Engineer: This site asks a binder to cover exposed nonpolar side chains while accommodating the arginines and aspartates around them. The target is a Nif11 domain-containing protein from Pigmentiphaga litoralis, and the starting design is a 92-residue minibinder.

Target sequence: MSQQHVQAFFRLLHDDPHLAERVHDIPDAADAPNRLLEIAASVGLPFTLRELYAERDRDRDAFQSCVPAILRRMT

Starting binder: SSETIKQAENILKEIMKAEITAEKLMDLLQELLALLSSERDEDVKKVIKEKIAKVMESPSKLKILLDNYDSATSFKRIVVKEALKIAKEVNN

A model of the two together, with the target as the first chain:
Amino acid sequence: MSQQHVQAFFRLLHDDPHLAERVHDIPDAADAPNRLLEIAASVGLPFTLRELYAERDRDRDAFQSCVPAILRRMT
Amino acid sequence: SSETIKQAENILKEIMKAEITAEKLMDLLQELLALLSSERDEDVKKVIKEKIAKVMESPSKLKILLDNYDSATSFKRIVVKEALKIAKEVNN
């Protein structure tokens, strides 16, 4: 289970403005979640939508306050 | 691939459980659309589209989706609209 990859990806988004820009620039479309998963894989932190939802569910308050708005809109 | 079809069928089975929240239903529908989007084999895509159509043909699941559409996140609204489009295409 790669929830550790989701958590690491969120930390990397916080610390790397170029990566954050790549995620922010994902177009609003039905395939947007696939683009997110591809970006995560490209930085060595692959995860699934199931694992993203599990991280959201683990700590909703932290998710709401710590992740970029696009991730909140996807979930 | 046969693994993708098995995964799509397992997702459909979870959706079709009698008790499901609107959030979980929309999460699972989004997972089906993600499988469809990543698949290159046109025969496998057709199977996934047929499973999406089965969700939209279920009166109880469609009611949950439509009743919760306005309160959903923006990408979940996109998911519901795309699923409706796919169901129309499958049935035409």
């Amino acid at each position: 289970m790669s929830q550790q990859h989701v958590q690491a990806f969120f930390r990397l988004l916080h610390d790397d403005p170029h990566l954050a820009e790549r995620v922010h620039d994902i177009p609003d479309a039905a395939d947007a979640p696939n683009r997110l998963l591809e970006i995560a894989a490209s930085v060595g932190l692959p995860f699934t939508l199931r694992e993203l939802y599990a991280e959201r569910d683990r700590d909703r308050d932290a998710f709401q306050s710590c992740v970029p708005a696009i991730l909140r809109r996807m979930t | 691939s046969s693994e993708t079809i098995k995964q799509a069928e397992n997702i459909l089975k979870e959706i079709m459980k009698a008790e499901i929240t609107a959030e979980k239903l929309m999460d699972l529908l989004q997972e089906l659309l993600a499988l469809l989007s990543s698949e290159r084999d046109e025969d496998v895509k057709k199977v996934i589209k047929e499973k999406i159509a089965k969700v939209m043909e279920s009166p109880s699941k469609l009611k949950i989706l439509l009743d919760n559409y306005d309160s959903a996140t923006s990408f979940k609204r996109i998911v519901v609209k795309e699923a409706l489009k796919i169901a129309k295409e499958v049935n035409n």

How do they meet?

Analyst: The structures and binding effects are all computed, and only experiments could confirm them. Binder helix 2 lies along the target's Pro33, Asn34, Leu49 and Tyr53, offering acidic side chains to target Arg50, Arg56 and Arg60. Helix 5 and the loop before it meet the target around Ala30 and Arg73. Each design is built from and compared with the best so far, the working design.

Engineer: In binder helix 2, Glu31 touches target Leu49 and Tyr53 and forms a salt bridge with Arg50. What does E31R do?

Analyst: Predicted affinity is much lower, and no reliable bound arrangement emerges. The likely cause is repulsion between the new arginine and target Arg50.

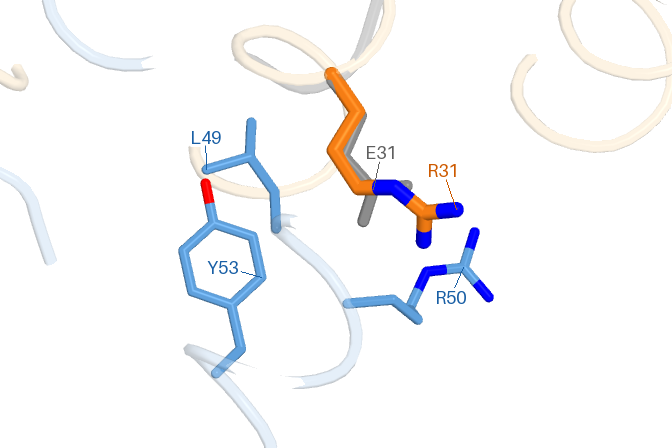
E31R is overlaid on the earlier pose, with the old side chain gray, the new one orange, and target Leu49, Arg50 and Tyr53 blue. Throughout, dashed lines are the polar contacts of just the one model drawn; the description keeps to bonds found in a majority of the models.

Engineer: What about I11F+E23D? Binder Ile11 in helix 1 grazes target Arg50, while Glu23 in helix 2 pairs with target Arg56 and Arg60, close to Asp57.

Analyst: The pair gives far lower predicted affinity and an uncertain placement. Aspartate may be too short to reach both arginines, or phenylalanine too bulky, but the effects cannot be separated.

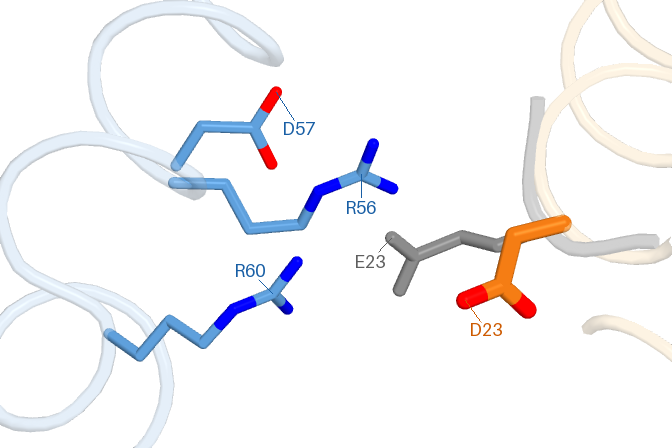
E23D is shown with target Arg56, Asp57 and Arg60.

Engineer: Binder Gln30, in helix 2, rests against target Pro33 and hydrogen bonds to Tyr53. How does Q30I fare?

Analyst: Predicted affinity is much higher, and this becomes the working design. Ile30 gives up the hydrogen bond but stays against Pro33, whose nonpolar ring probably suits a hydrocarbon neighbor. Among other shifts, binder Ser74 gains a hydrogen bond to target Asp28, and binder Phe75 trades contact with Asp28 for Ala29 and Pro33, so some benefit may come from how helix 5 settles.

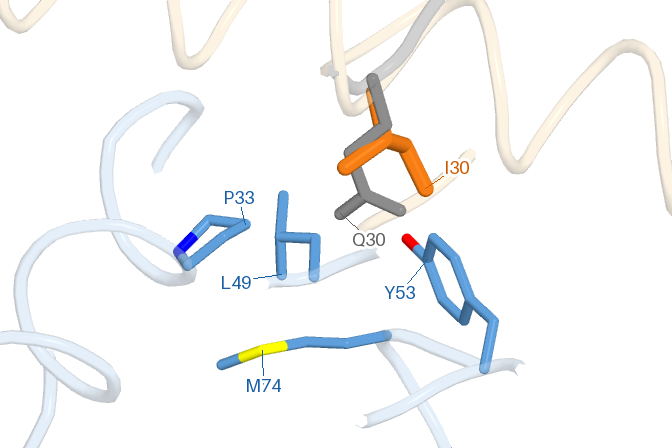
Q30I appears among target Pro33, Leu49, Tyr53 and Met74.

Engineer: Binder Phe75 in helix 5 now touches target Ala29, Ala30, Ala32, Pro33, Arg73 and Met74. Glu14 in helix 1 pairs with target Arg50. What happens with E14V+F75L?

Analyst: Predicted affinity ends up far lower, with no dependable model of the complex. Valine cannot make the salt bridge and leucine offers less surface than the ring, so both may contribute.

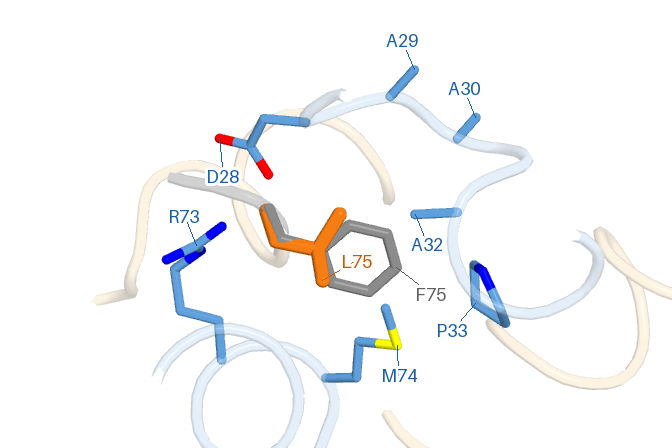
F75L is overlaid on the earlier pose near target Ala29, Ala32, Pro33 and Met74.

Engineer: And I30Q+E82K? Binder Ile30 contacts target Pro33, and Glu82 in helix 5 lies against target Ala30.

Analyst: This design has much lower predicted affinity and cannot be placed reliably. Restoring glutamine presumably surrenders the earlier gain, which leaves the lysine's share unknown.

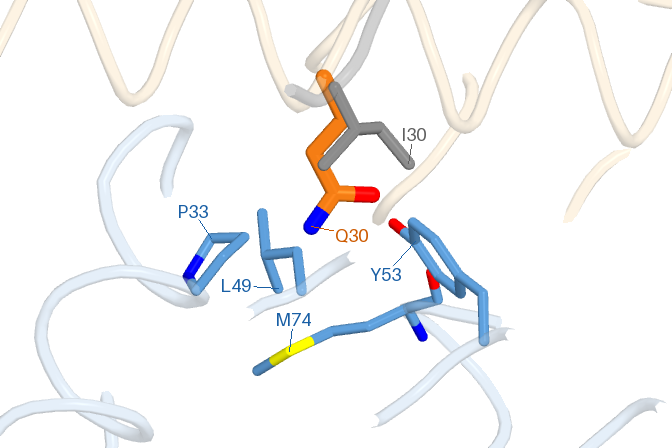
I30Q is superimposed on the earlier pose beside target Pro33 and Tyr53.

Engineer: E31A+F75R changes the binder glutamate beside target Leu49 and Arg50, and the ring between the target's alanines and Arg73. What follows?

Analyst: Predicted affinity is far lower, and the new contacts are unresolved. An arginine would bring charge into a largely nonpolar patch next to target Arg73, a plausible penalty, although alanine's lost reach could matter too.

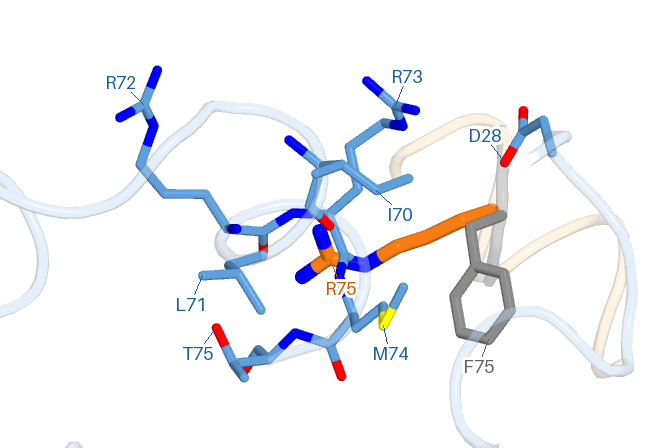
F75R is overlaid on the earlier pose near target Asp28, Arg72, Arg73 and Met74.

Engineer: What does F75L do alone, replacing the ring that spans that patch?

Analyst: It leaves predicted affinity lower. Leu75 retains target Ala29, Ala32, Arg73 and Met74 but loses Ala30 and Pro33. Being hydrophobic is apparently not enough, and the breadth of the ring seems to count.

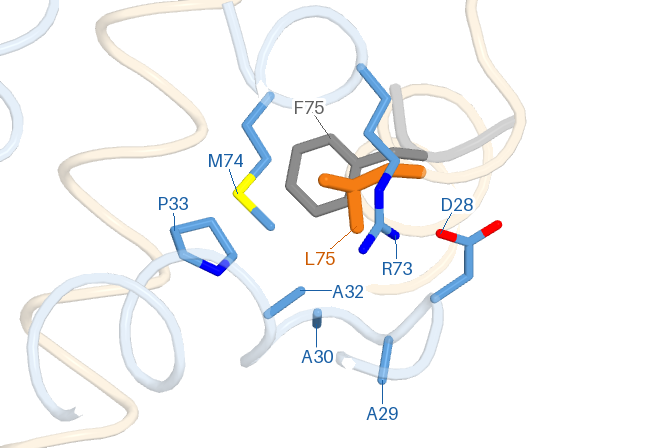
F75L is shown with target Ala29, Ala30, Ala32, Pro33, Arg73 and Met74.

Engineer: E57D+F75Q alters the same ring, along with binder Glu57 in helix 3, which has no lasting target contact. How does it compare?

Analyst: Its predicted affinity is much lower. Asp57 of the binder stays out of the interface. Gln75 hydrogen bonds to the backbone of target Ala29 and touches Arg73 and Met74, but loses the ring's other contacts. The new bond probably cannot repay the lost nonpolar packing, though this replacement is not isolated.

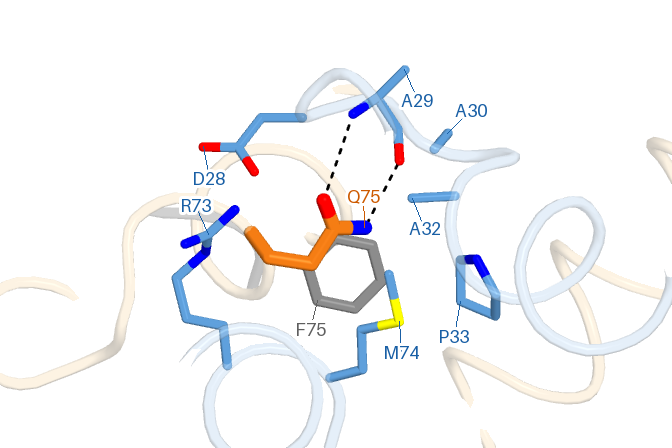
F75Q appears beside target Ala29, Arg73 and Met74.

Engineer: What about E23V, at the binder glutamate that bridges target Arg56 and Arg60?

Analyst: Predicted affinity is lower. Val23 only brushes Arg56, and both salt bridges disappear. Their attraction seems to outweigh any repulsion between the glutamate and target Asp57.

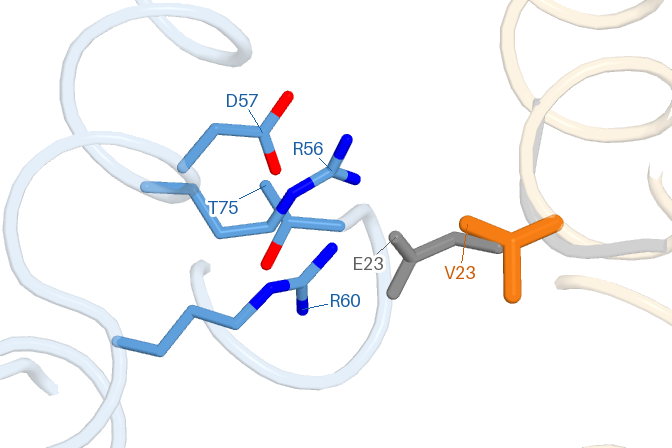
E23V is shown facing target Arg56, Asp57 and Arg60.

Engineer: Binder Ser38 in helix 2 lightly contacts target Asn34. The binder's loop residue Thr73 touches target Arg73 and hydrogen bonds to its backbone. What comes of S38D+T73I?

Analyst: A far lower predicted affinity, without a trustworthy binding geometry. Isoleucine lacks threonine's hydroxyl, which may cost that hydrogen bond, and the added charge may also be unwelcome.

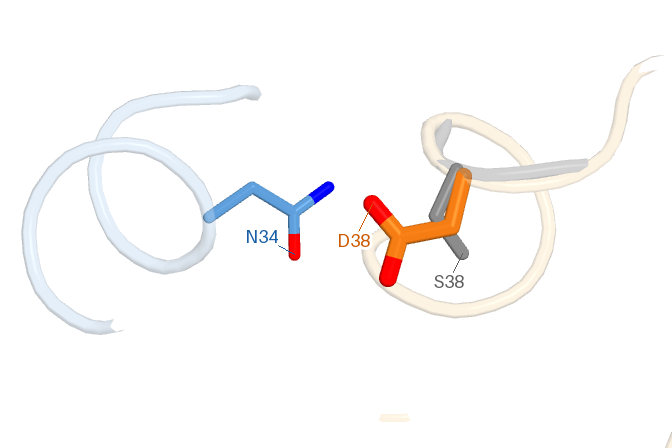
S38D is overlaid on the earlier pose next to target Asn34.

Engineer: And I11T+A34K? Binder Ile11 skims target Arg50, while Ala34 in helix 2 has a backbone hydrogen bond with target Asn34.

Analyst: Predicted affinity comes out much lower, and the binder's position is uncertain. A long lysine may not fit where alanine sits close to the target, but threonine could also disturb helix 1.

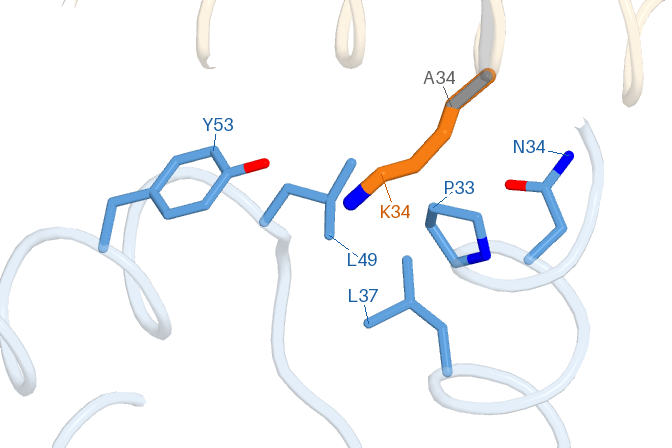
A34K is superimposed on the earlier pose near target Pro33, Asn34 and Leu37.

Engineer: Binder Glu14 pairs with target Arg50, and Ile78 in helix 5 covers the target loop at Asp28, Ala29 and Ala30. How does E14R+I78V do?

Analyst: Here predicted affinity is far lower, with no convincing complex. Arginine could turn an attraction into repulsion, while valine offers the loop one carbon fewer. Either could be responsible.

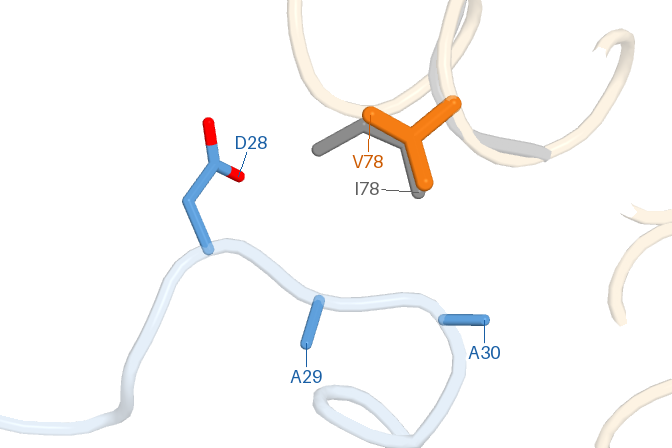
I78V is overlaid on the earlier pose against target Asp28, Ala29 and Ala30.

Engineer: Binder Lys17 sits in a loop without persistent target contact, and Ser37 in helix 2 hydrogen bonds to target Asn34. What does K17E+S37N give?

Analyst: Predicted affinity is much higher, so both replacements join Q30I in the working design. Asn37 lies against target Asp31 instead of bonding to Asn34, and binder Glu31 regains a contact with target Tyr53 that was lost with Q30I. Glu17 finds no stable partner, though its charge might suit this arginine-rich face from a distance. Neither replacement can take the credit alone.

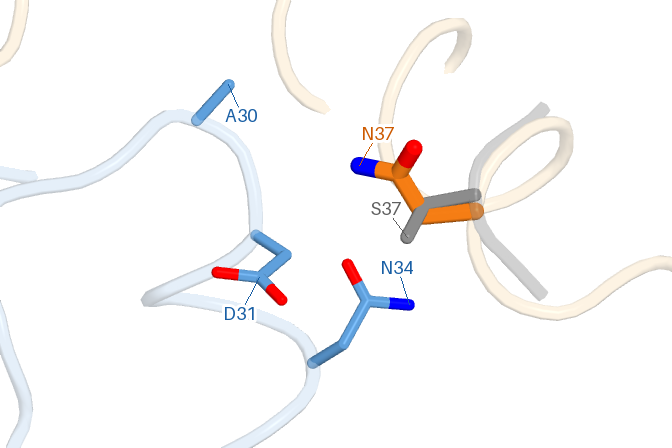
S37N is shown with target Ala30, Asp31 and Asn34.

Engineer: Binder Asp27 in helix 2 touches target Tyr53 and pairs with Arg56, while binder Phe75 occupies the alanine-lined patch. What about D27M+F75Y?

Analyst: Together they make predicted affinity much lower. Met27 keeps Tyr53 but loses the salt bridge, and binder Glu23 no longer nestles against Arg56. Tyr75 preserves the ring's contacts. That points toward a looser hold on Arg56, though burying tyrosine's hydroxyl might also carry a cost.

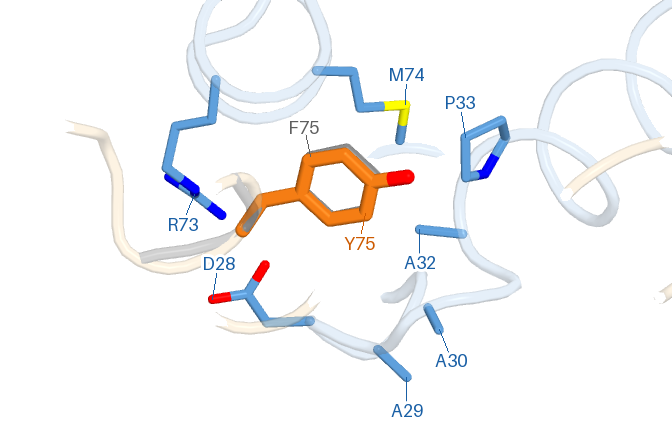
F75Y appears among target Ala29, Ala30, Ala32, Pro33, Arg73 and Met74.

Engineer: What does E82R do, where the binder's glutamate rests on target Ala30?

Analyst: Predicted affinity is far lower, and no bound position is well defined. The alanine contact does not explain such a large effect. Since the design containing E82K also suffers, positive charge may be poorly tolerated here.

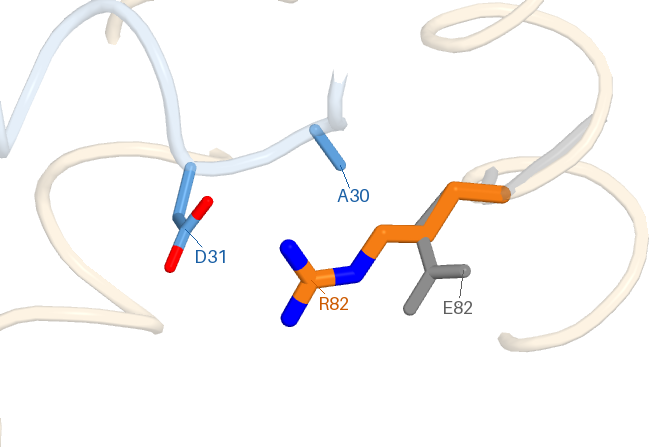
E82R is overlaid on the earlier pose beside target Ala30 and Asp31.

Engineer: And E31L? Binder Glu31 touches target Leu49, Arg50 and Tyr53, with a salt bridge to the arginine.

Analyst: Predicted affinity is about the same, and the working design keeps glutamate. Leu31 contacts Leu49 and Arg50, while binder Asp27 gains a backbone hydrogen bond with target Tyr53. Nonpolar contact can apparently stand in for the salt bridge, suggesting that E31R suffers more from the incoming arginine than from losing the acid.

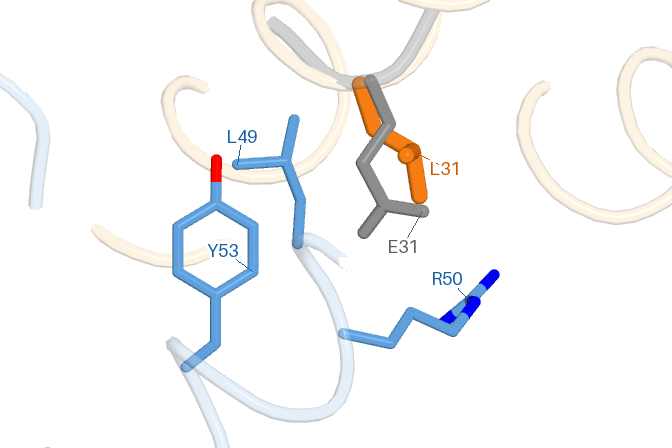
E31L is shown with target Leu49, Arg50 and Tyr53.

Engineer: D27E+I78L changes the binder aspartate at target Tyr53 and Arg56, and the isoleucine over target Asp28, Ala29 and Ala30. What is the result?

Analyst: Much lower predicted affinity. Glu27 keeps its partners, but Leu78 loses Ala30, and binder Glu23 loses its close packing with Arg56. Both replacements preserve chemical character, so length or branching probably matters at one or both positions.

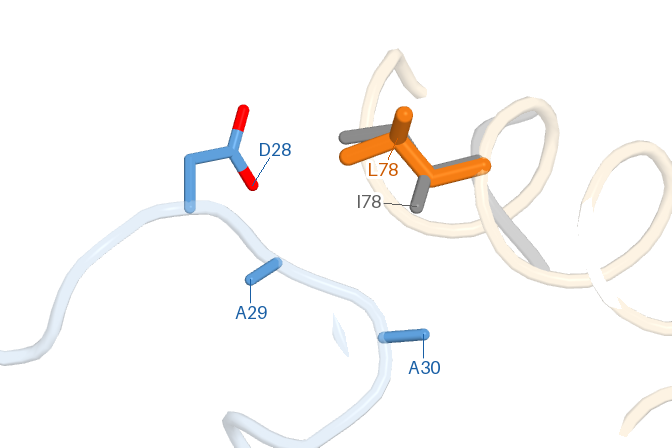
I78L appears against target Asp28, Ala29 and Ala30.

Engineer: How about T73I+K76L? Binder Thr73 bonds to the backbone of target Arg73, and Lys76 in helix 5 just reaches target Arg73, Met74 and Thr75.

Analyst: Predicted affinity is far lower for this pair. Ile73 still touches Arg73 without the hydrogen bond, and Leu76 merely grazes it. Binder Phe75 also loses target Ala29 and Ala32. Threonine may help position the ring, which fits both designs containing T73I, although neither isolates it.

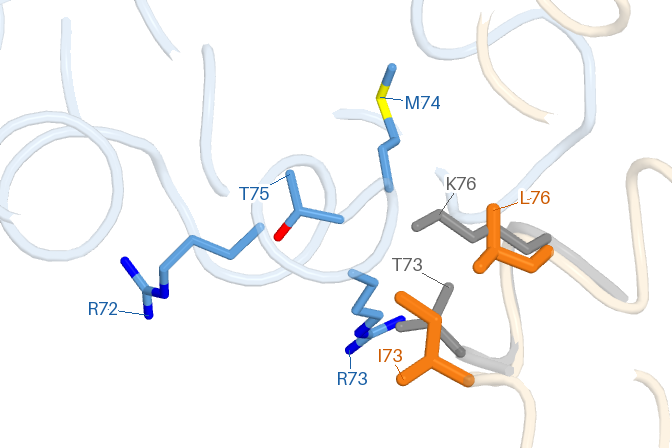
T73I+K76L is shown near target Arg72, Arg73, Met74 and Thr75.

Engineer: Binder Leu28 in helix 2 makes glancing contact with target Arg50. What happens with L28Q?

Analyst: Predicted affinity is essentially unchanged, and the replacement is not kept. Gln28 has the same marginal contact, while binder Glu31 loses target Tyr53. This position probably lies too near the rim for its polarity to matter much.

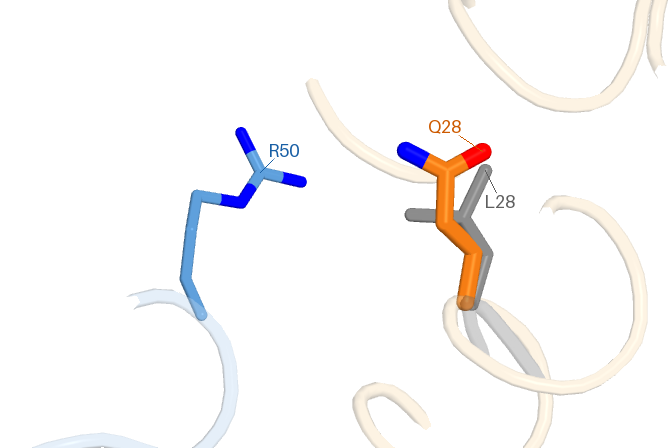
L28Q is shown beside target Arg50.

Engineer: Which design comes out best overall?

Analyst: The one carrying K17E+Q30I+S37N, whose predicted affinity is much higher than that of the starting binder.

Its sequence is: SSETIKQAENILKEIMEAEITAEKLMDLLIELLALLNSERDEDVKKVIKEKIAKVMESPSKLKILLDNYDSATSFKRIVVKEALKIAKEVNN

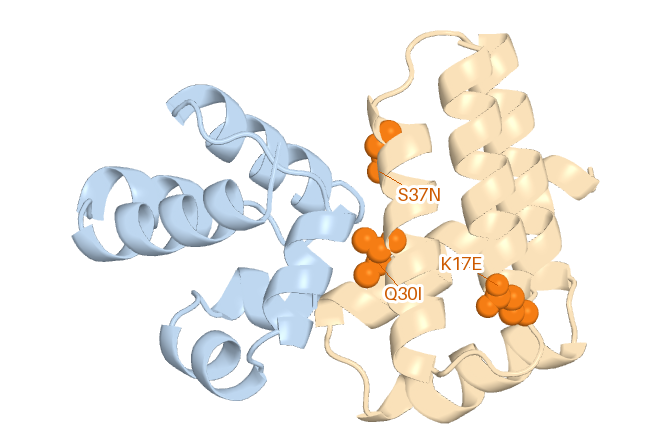
The whole complex shows the target in pale blue and the binder in pale orange, with the K17E+Q30I+S37N side chains as orange spheres.

Engineer: What does this target want from a binder?

Analyst: The predictions favor closely fitted nonpolar contacts flanked by acidic side chains. On the binder, that means isoleucine at 30 against target Pro33, and a broad phenylalanine ring at 75 between the target's alanines and Met74. Binder Glu23 is favored opposite target Arg56 and Arg60, and binder Glu17 and Asn37 are favored as a pair.

Keeping the binder's acidic Glu14 and Asp27, small Ala34, hydrogen-bonding Thr73 and branched Ile78 also looks preferable, though that evidence comes from combined replacements. Binder position 31 accepts glutamate or leucine, and 28 accepts leucine or glutamine. The predictions argue against arginine at 31 or 82, and against a smaller or strongly polar side chain at 75. They also caution against judging by hydrogen bonds alone, since both improvements give one up at a replaced position.